Changing a nanobody against a bacterial core-binding domain

The target was a bacterial core-binding (CB) domain-containing protein, possibly just one domain of it. The site was a patch of helices and neighbouring loops, and the binder was a nanobody.

Target sequence: MSTSINLKDGAAQYIEHLEAVGKKPSTVGTARRTMDLFVGHLGEGKEVAKILPVHVAGFFKSEAATTLNEKPRAKASILQIRRIVRSALVFWHEQGLLDNVPLPKTEKKFLEPRKDGKARAEANVQSADAQPEATTNTKQEVQE

Starting nanobody: EVQLVESGGGLVQAGGSLRLSCVASGITISGNVLAWYRQPPGNERDWVATINGDILRYADSVKGRFTVSRDNAKNTLYLQMNSLEPEDTATYYCWDILKFIWGQGTLVTVSS

Here is the predicted structure of the unmutated complex.
């Protein structure tokens, strides 16, 4: 039998994971702020196991993910938010808290290796946040 | 009060096998999400495997070679490592994800 957790606790577990794997404090800080936005949008009590692609898509389109202080976020910031959420979803899947990684179809390309072998520019824009080995493995698992 | 203690590390030749143990006290492991991580010398800590109820997950680098399991009567998490390679050299940690508790680690050295 698997264990279910709420999103508040899942976000905290994701942050602990990032610290444990040696991410820089600035990277962890950015991830924490992104998790606060994600948790705020879906609700602290949302079960991680019940996150669906439509919920993730809804967050990505939300004011929280697209604006800051009533101004549009820079494109790089929007893409970083999306990358962090994808990373958190992968982490929860690795811990058996999700049966699959619930990404919208429009976001699956950001986890997949490009067919021409080139890294995505967004993966390198704020390079301190990259998770190359985990992201690569997750993209392969999610594709299949 | 909650404590995780890893053991079973040591020196082993490439191609060999080793079983790590993580003994929990202050909690029962059957209701928890438990993971193995490892930290190669001079590198960052990496996820290895997780057991969550009947769900087993493995990093690609260890699939088919490592097996995570538990013995509820002994309140112990295991990592059976077969076909060991020098790249498996690391300090191995267990983590109770729900309680935010890490063990102290046990060193595995795989020589060629």

At the outset, the binder's CDR3 and framework lay against the target helix running through Q13, E16 and H17, while CDR1 and CDR2 reached target T3 and the stretch from H93 to G96. Numbering is sequential along each chain, not an antibody scheme. All structures and effects on binding here are a model's informed guesses, not measurements. Each candidate was made from, and compared with, the best design so far, called the incumbent.

1. The first candidate made two CDR2 swaps, N to L at position 52 and I to L at position 55. N52 had hydrogen-bonded to the backbone of target Q95 and G96, and both residues had rested against G96. Predicted affinity fell sharply, and the starting design stayed. The model could not place this binder with confidence. Leucine's side chain cannot form hydrogen bonds, a plausible cause, though the swaps were not separated.

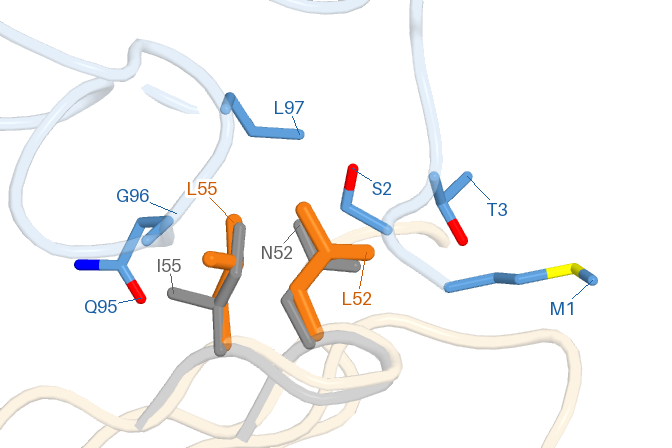
N to L at 52 and I to L at 55, overlaid on the earlier pose near target T3, Q95 and G96, with old side chains gray, new ones orange and target residues blue. Each close-up shows one of several predicted models, with close polar atoms joined by dashes; a bond that most other predictions lack is treated as absent in the text.

2. Next came G to S at position 31 in CDR1, where the glycine backbone had hydrogen-bonded to target T3. With this swap the binder appeared, in the model, to hold about as tightly, and it was not kept. Serine only grazed T3, which suggests that the original bond contributed little.

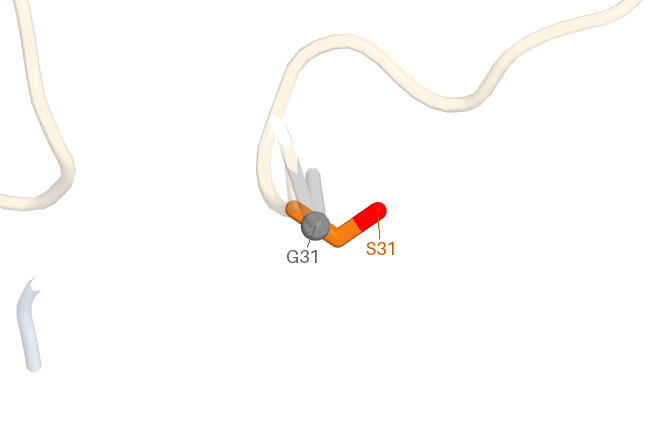
G to S at 31, with no target residue near enough to draw.

3. This candidate combined G to R at position 53 in CDR2 with F to Y at position 100 in CDR3. G53 had made no consistent contact, and F100 had lain against target A12, Q13 and E16. Predicted binding went down steeply, and both swaps were dropped. Y100 kept the same neighbours. R53 hydrogen-bonded to and pressed against target T3, while binder G31 and L98 lost touch with it. The arginine may have crowded them out, but the tyrosine could share the blame.

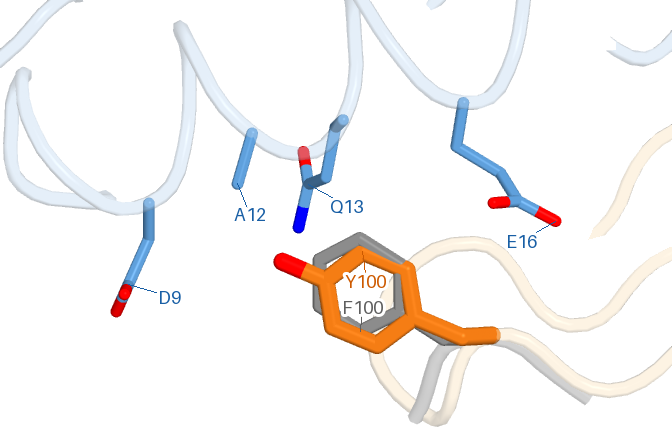
F to Y at 100, beside target D9, A12, Q13 and E16.

4. Here V to I at position 33 in CDR1 came with F to L at position 100. V33 had touched target T3 and Q95, and F100 had covered A12, Q13 and E16. Per the model, the pair probably boosted affinity, and this candidate became the incumbent. I33 additionally reached target L97, while L100 kept Q13 and E16 but gave up A12. Isoleucine's extra carbon may have filled a hydrophobic gap, though neither swap can be credited alone.

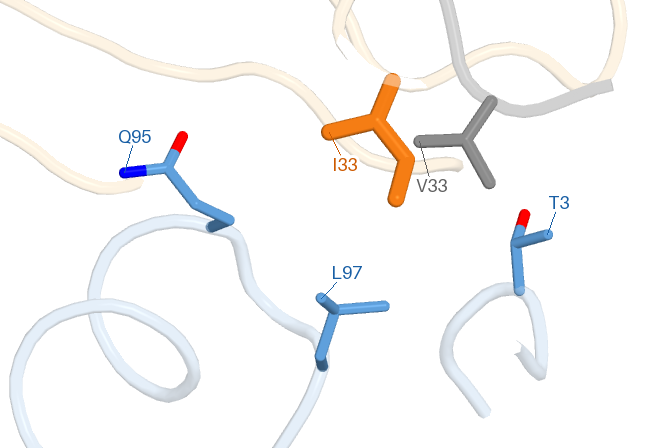
V to I at 33, beside target T3, Q95 and L97.

5. The swap L to D at position 98 altered a CDR3 residue that had leaned on target T3. Introducing it gave much looser predicted binding, so the incumbent stayed. No reliable pose emerged. Aspartate is short and charged, and partly burying it where leucine had offered a nonpolar surface was probably costly.

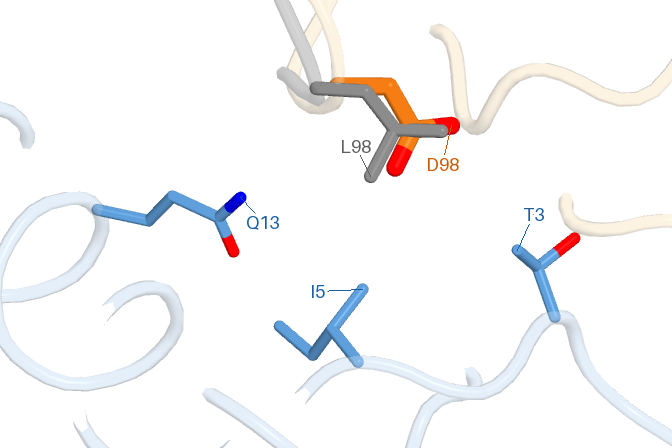
L to D at 98, overlaid on the earlier pose near target T3, I5 and Q13.

6. With I to T at position 33, the candidate changed a side chain that had nestled against target T3, Q95 and L97. Predicted affinity dropped a long way, and the swap was discarded. T33 kept only Q95. Threonine is close in size to the original valine but carries a hydroxyl, so polarity probably mattered along with the shorter reach.

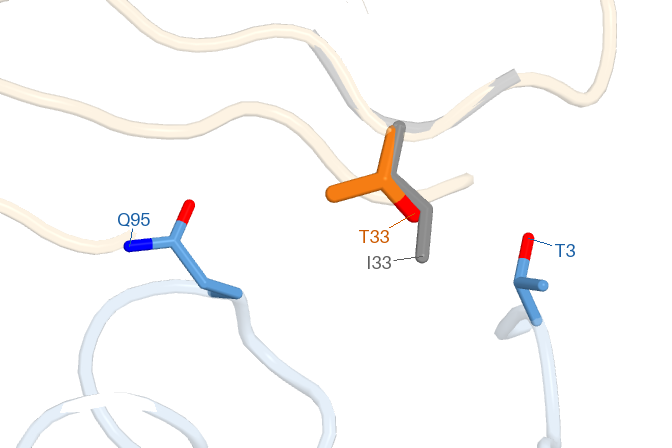
I to T at 33, with the old binder overlaid on the new pose near target T3 and Q95.

7. The next swap was I to Q at position 97 in CDR3. I97 had sat against target Q13 and Q95, with a backbone hydrogen bond to Q13. The modelled binder appeared to hold just about as tightly, and the incumbent remained. Q97 kept both neighbours and also hydrogen-bonded to Q13. Elsewhere, binder I55 gained contact with target G96, and binder W95 lost contact with H17. A spot flanked by glutamines could apparently accommodate a polar side chain.

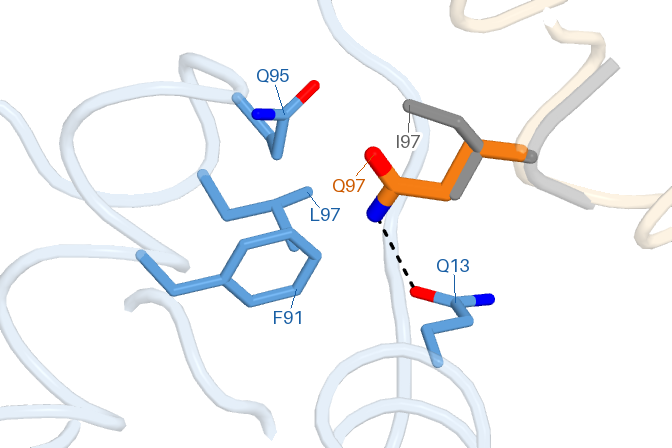
I to Q at 97, among target Q13, F91, Q95 and L97.

8. This candidate carried N to R at position 32, a CDR1 residue with no lasting target contact. Predicted binding went down, and the swap was left behind. R32 made no lasting contact either. In the framework, binder E44 gained a salt bridge to target K23, and binder R45 moved from target A20 to V21. These distant changes do not explain the loss.

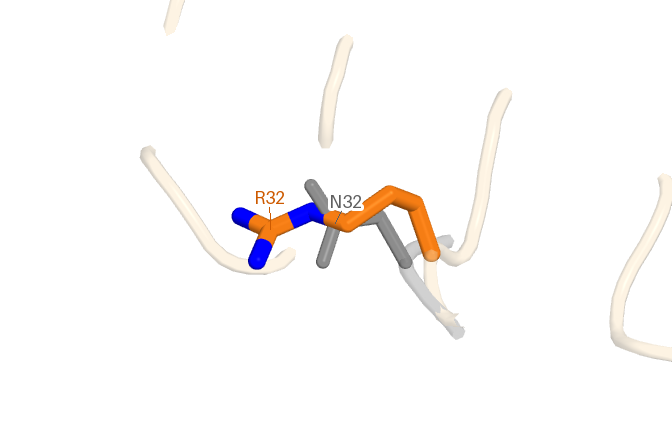
N to R at 32, with no target residue within drawing range.

9. The swap T to V at position 50 changed a CDR2 residue that had both touched and hydrogen-bonded to target Q95. Per the model, it probably lowered affinity greatly, and T50 was retained. The complex had no dependable pose. Valine has nearly threonine's shape, with a methyl in place of the hydroxyl, so the result points to the hydrogen bond with Q95.

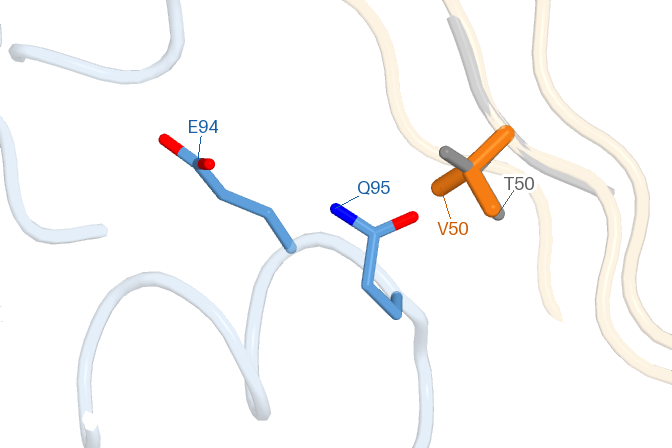
T to V at 50, overlaid on the earlier pose near target E94 and Q95.

10. Here N to V at position 52 was paired with W to H at position 95 in CDR3. In the incumbent, N52 had hydrogen-bonded to target T3 and the backbone of Q95 and G96, also touching S2. W95 had lain across target E16, H17 and F91. Introducing both gave far looser predicted binding, and neither was kept. The model settled on no convincing pose. Losing either the amide's hydrogen bonds or tryptophan's broad ring could have been responsible.

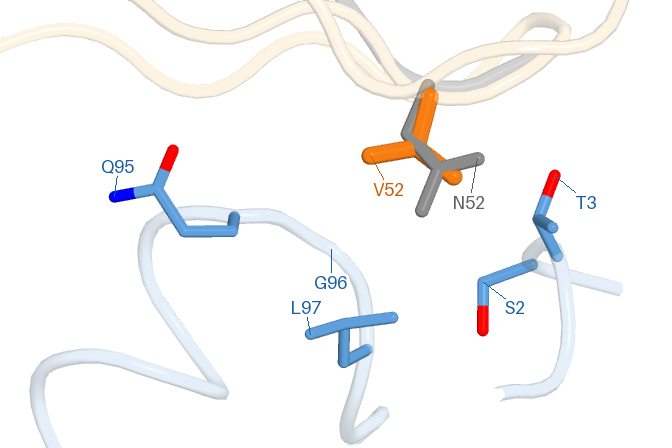
N to V at 52, overlaid on the earlier pose near target S2, T3, Q95 and G96.

11. Next was T to K at position 50, again replacing the hydrogen-bonding partner of target Q95. Predicted affinity fell heavily, leaving the incumbent in place. The binder docked differently, with K50 forming a salt bridge to target E63, hydrogen-bonding to T66 and T67, and touching P72. Lysine was probably too long to stand in for a small hydroxyl at Q95, and attractive contacts elsewhere did not compensate.

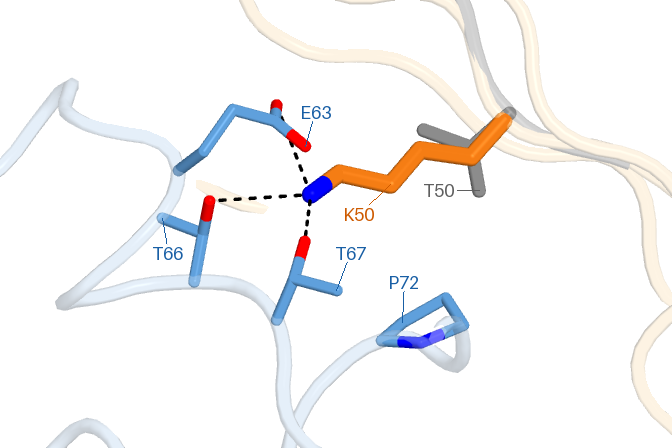
T to K at 50, with the old binder overlaid on the new pose near target E63, T66, T67 and P72.

12. This candidate joined N to V at position 52 with I to L at position 55. N52 had hydrogen-bonded to target T3, Q95 and G96, and I55 had touched target S2 in the incumbent. The modelled binder appeared to hold far less tightly, and the pair was rejected. Its placement was uncertain. Every candidate with a nonpolar residue at 52 had fared this way, which suggests the amide mattered, although each also carried a second swap.

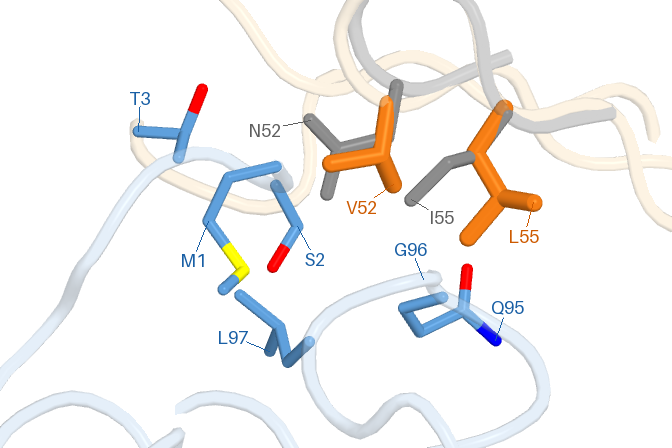
N to V at 52 and I to L at 55, overlaid on the earlier pose near target S2, T3, Q95 and G96.

13. The swap I to L at position 97 changed the residue lying against target Q13 and Q95 and bonded through its backbone to Q13. Predicted binding went up, and this candidate became the incumbent. The pose shifted: binder L97 kept both neighbours without the hydrogen bond, and binder I55 came against target G96. Leucine branches farther from the backbone than isoleucine and may have seated better. Since glutamine had been tolerated, shape seems a likelier explanation than hydrophobicity alone.

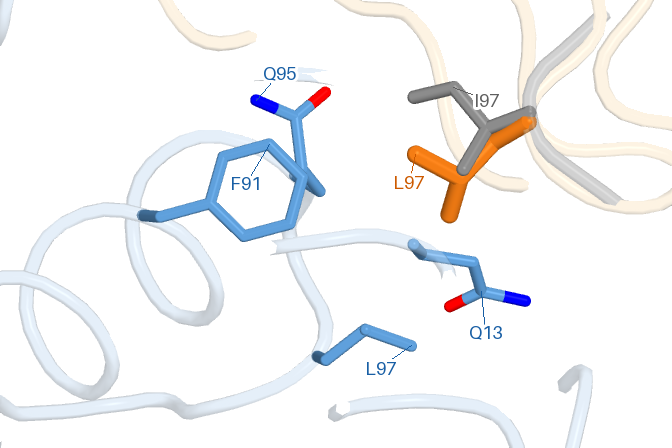
I to L at 97, with the old binder overlaid on the new pose near target Q13, F91, Q95 and L97.

14. With R to K at position 57, the candidate altered a CDR2 residue that had lain along target H93 and E94 and hydrogen-bonded to the backbone of target H93 and L98. Per the model, this probably lowered affinity, so R57 stayed. The pose moved, and K57 bonded to H93 and touched E94 and G96 but lost the link to target L98. Charge alone was apparently not enough, perhaps because arginine's forked tip bridges backbone groups more readily.

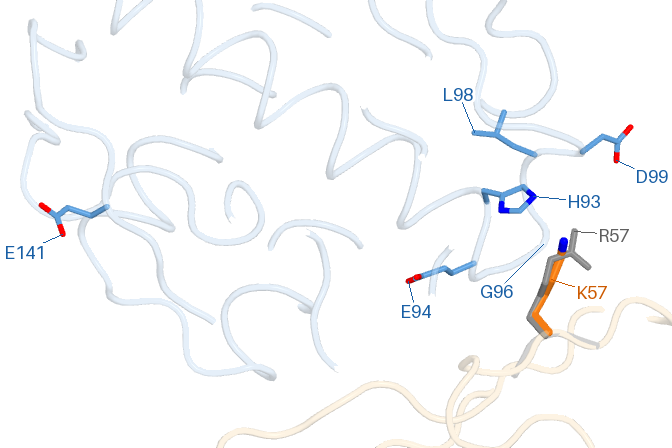
R to K at 57, near target H93, E94, G96 and L98.

15. Next came I to N at position 33, where isoleucine by now rested on target T3, I5 and L97. Introducing it gave much looser predicted binding, and it was not adopted. In a shifted pose, N33 merely brushed target Q95 and L97. Binder I55 lost target G96, R57 lost its bond to target L98, and binder L98 lost target I5. As with threonine, a polar group seemed ill suited to this largely hydrophobic patch.

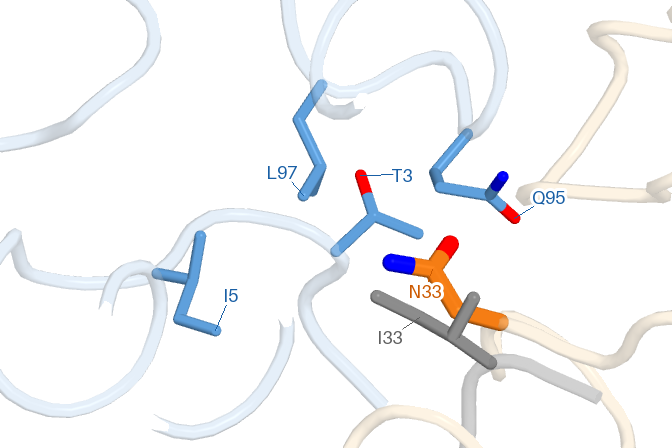
I to N at 33, near target T3, I5, Q95 and L97.

16. The swap I to G at position 55 removed the side chain that had covered target G96. Predicted affinity dropped sharply, and the incumbent stood. G55 made no consistent contact, and binder R57 no longer lay against target H93. Isoleucine may have both shielded the target's backbone and steadied CDR2, which a flexible glycine would do poorly.

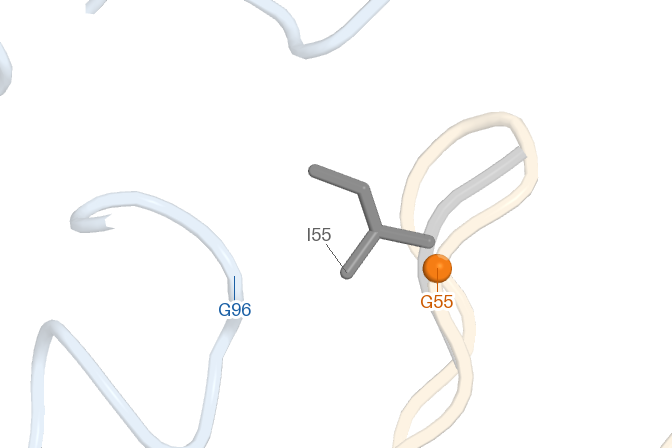
I to G at 55, near target G96.

17. This candidate carried I to Y at position 33, the residue set against target T3, I5 and L97. The modelled binder appeared to hold far less tightly, and I33 was retained. Y33 touched the same residues, but binder N52 traded its packing against target G96 for contact and a hydrogen bond with T3. Binder R57 stopped resting on target H93, and binder E44 reached target V21. The bulky ring may have nudged CDR2 out of place.

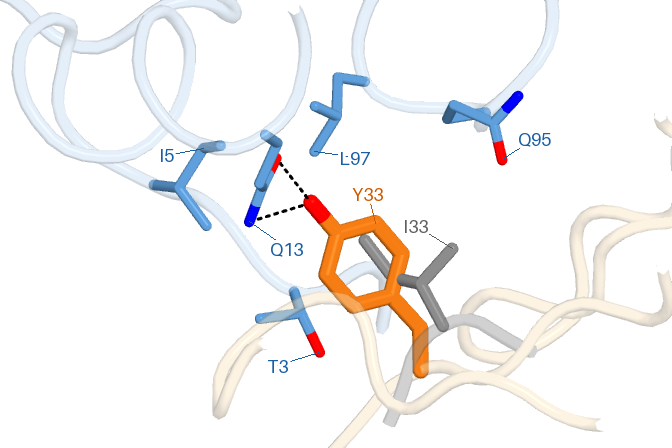
I to Y at 33, near target T3, I5, Q13, Q95 and L97.

18. The swap R to S at position 57 shortened the side chain that had lain along target H93 and E94 and bonded to the backbone of target H93 and L98. Predicted binding went down, and the swap was dropped. S57 hydrogen-bonded only to the backbone of E94, while binder N52 lost its bond to target Q95 and its packing against G96. Like lysine, serine apparently could not reproduce arginine's bridge.

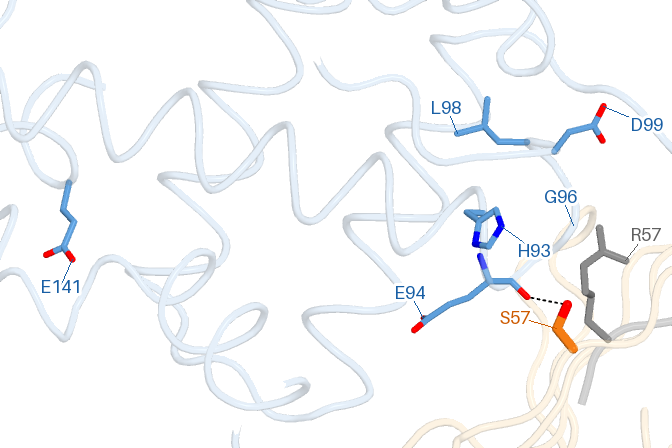
R to S at 57, near target H93, E94, G96 and L98.

The best design overall was candidate 13, which carried V to I at position 33, I to L at position 97 and F to L at position 100. It was predicted to bind better than the start, with a confidently modelled interface.

Final sequence: EVQLVESGGGLVQAGGSLRLSCVASGITISGNILAWYRQPPGNERDWVATINGDILRYADSVKGRFTVSRDNAKNTLYLQMNSLEPEDTATYYCWDLLKLIWGQGTLVTVSS

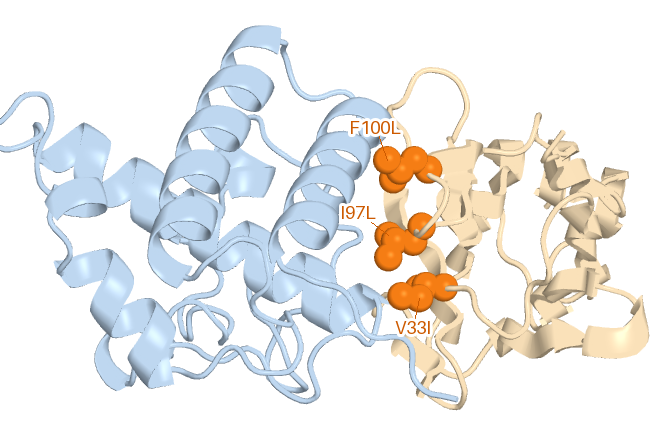
The whole final complex, with the target pale blue, the binder pale orange and side chains that differ from the start as orange spheres.

Against this target, the predictions favored precise hydrogen bonding from CDR2: a small hydroxyl at binder position 50 for target Q95, arginine at 57 for the backbone of target H93 and L98, and probably asparagine at 52 for the backbone of Q95 and G96. They also favored medium aliphatic side chains: isoleucine at 33 against target T3, I5 and L97, isoleucine at 55 over G96, and leucines at 97 and 98, beside Q13 and T3 respectively. Leucine at 100 was acceptable but never tested alone. Binder Y37, W47, W95 and W102 completed the interface, though their individual worth was not isolated.

The predictions disfavored polar or bulky residues at 33, a negative charge at 98, glycine at 55, arginine at 32, and the replacements tried at 50 and 57. New hydrogen bonds or salt bridges did not raise predicted affinity when they came at the expense of existing contacts.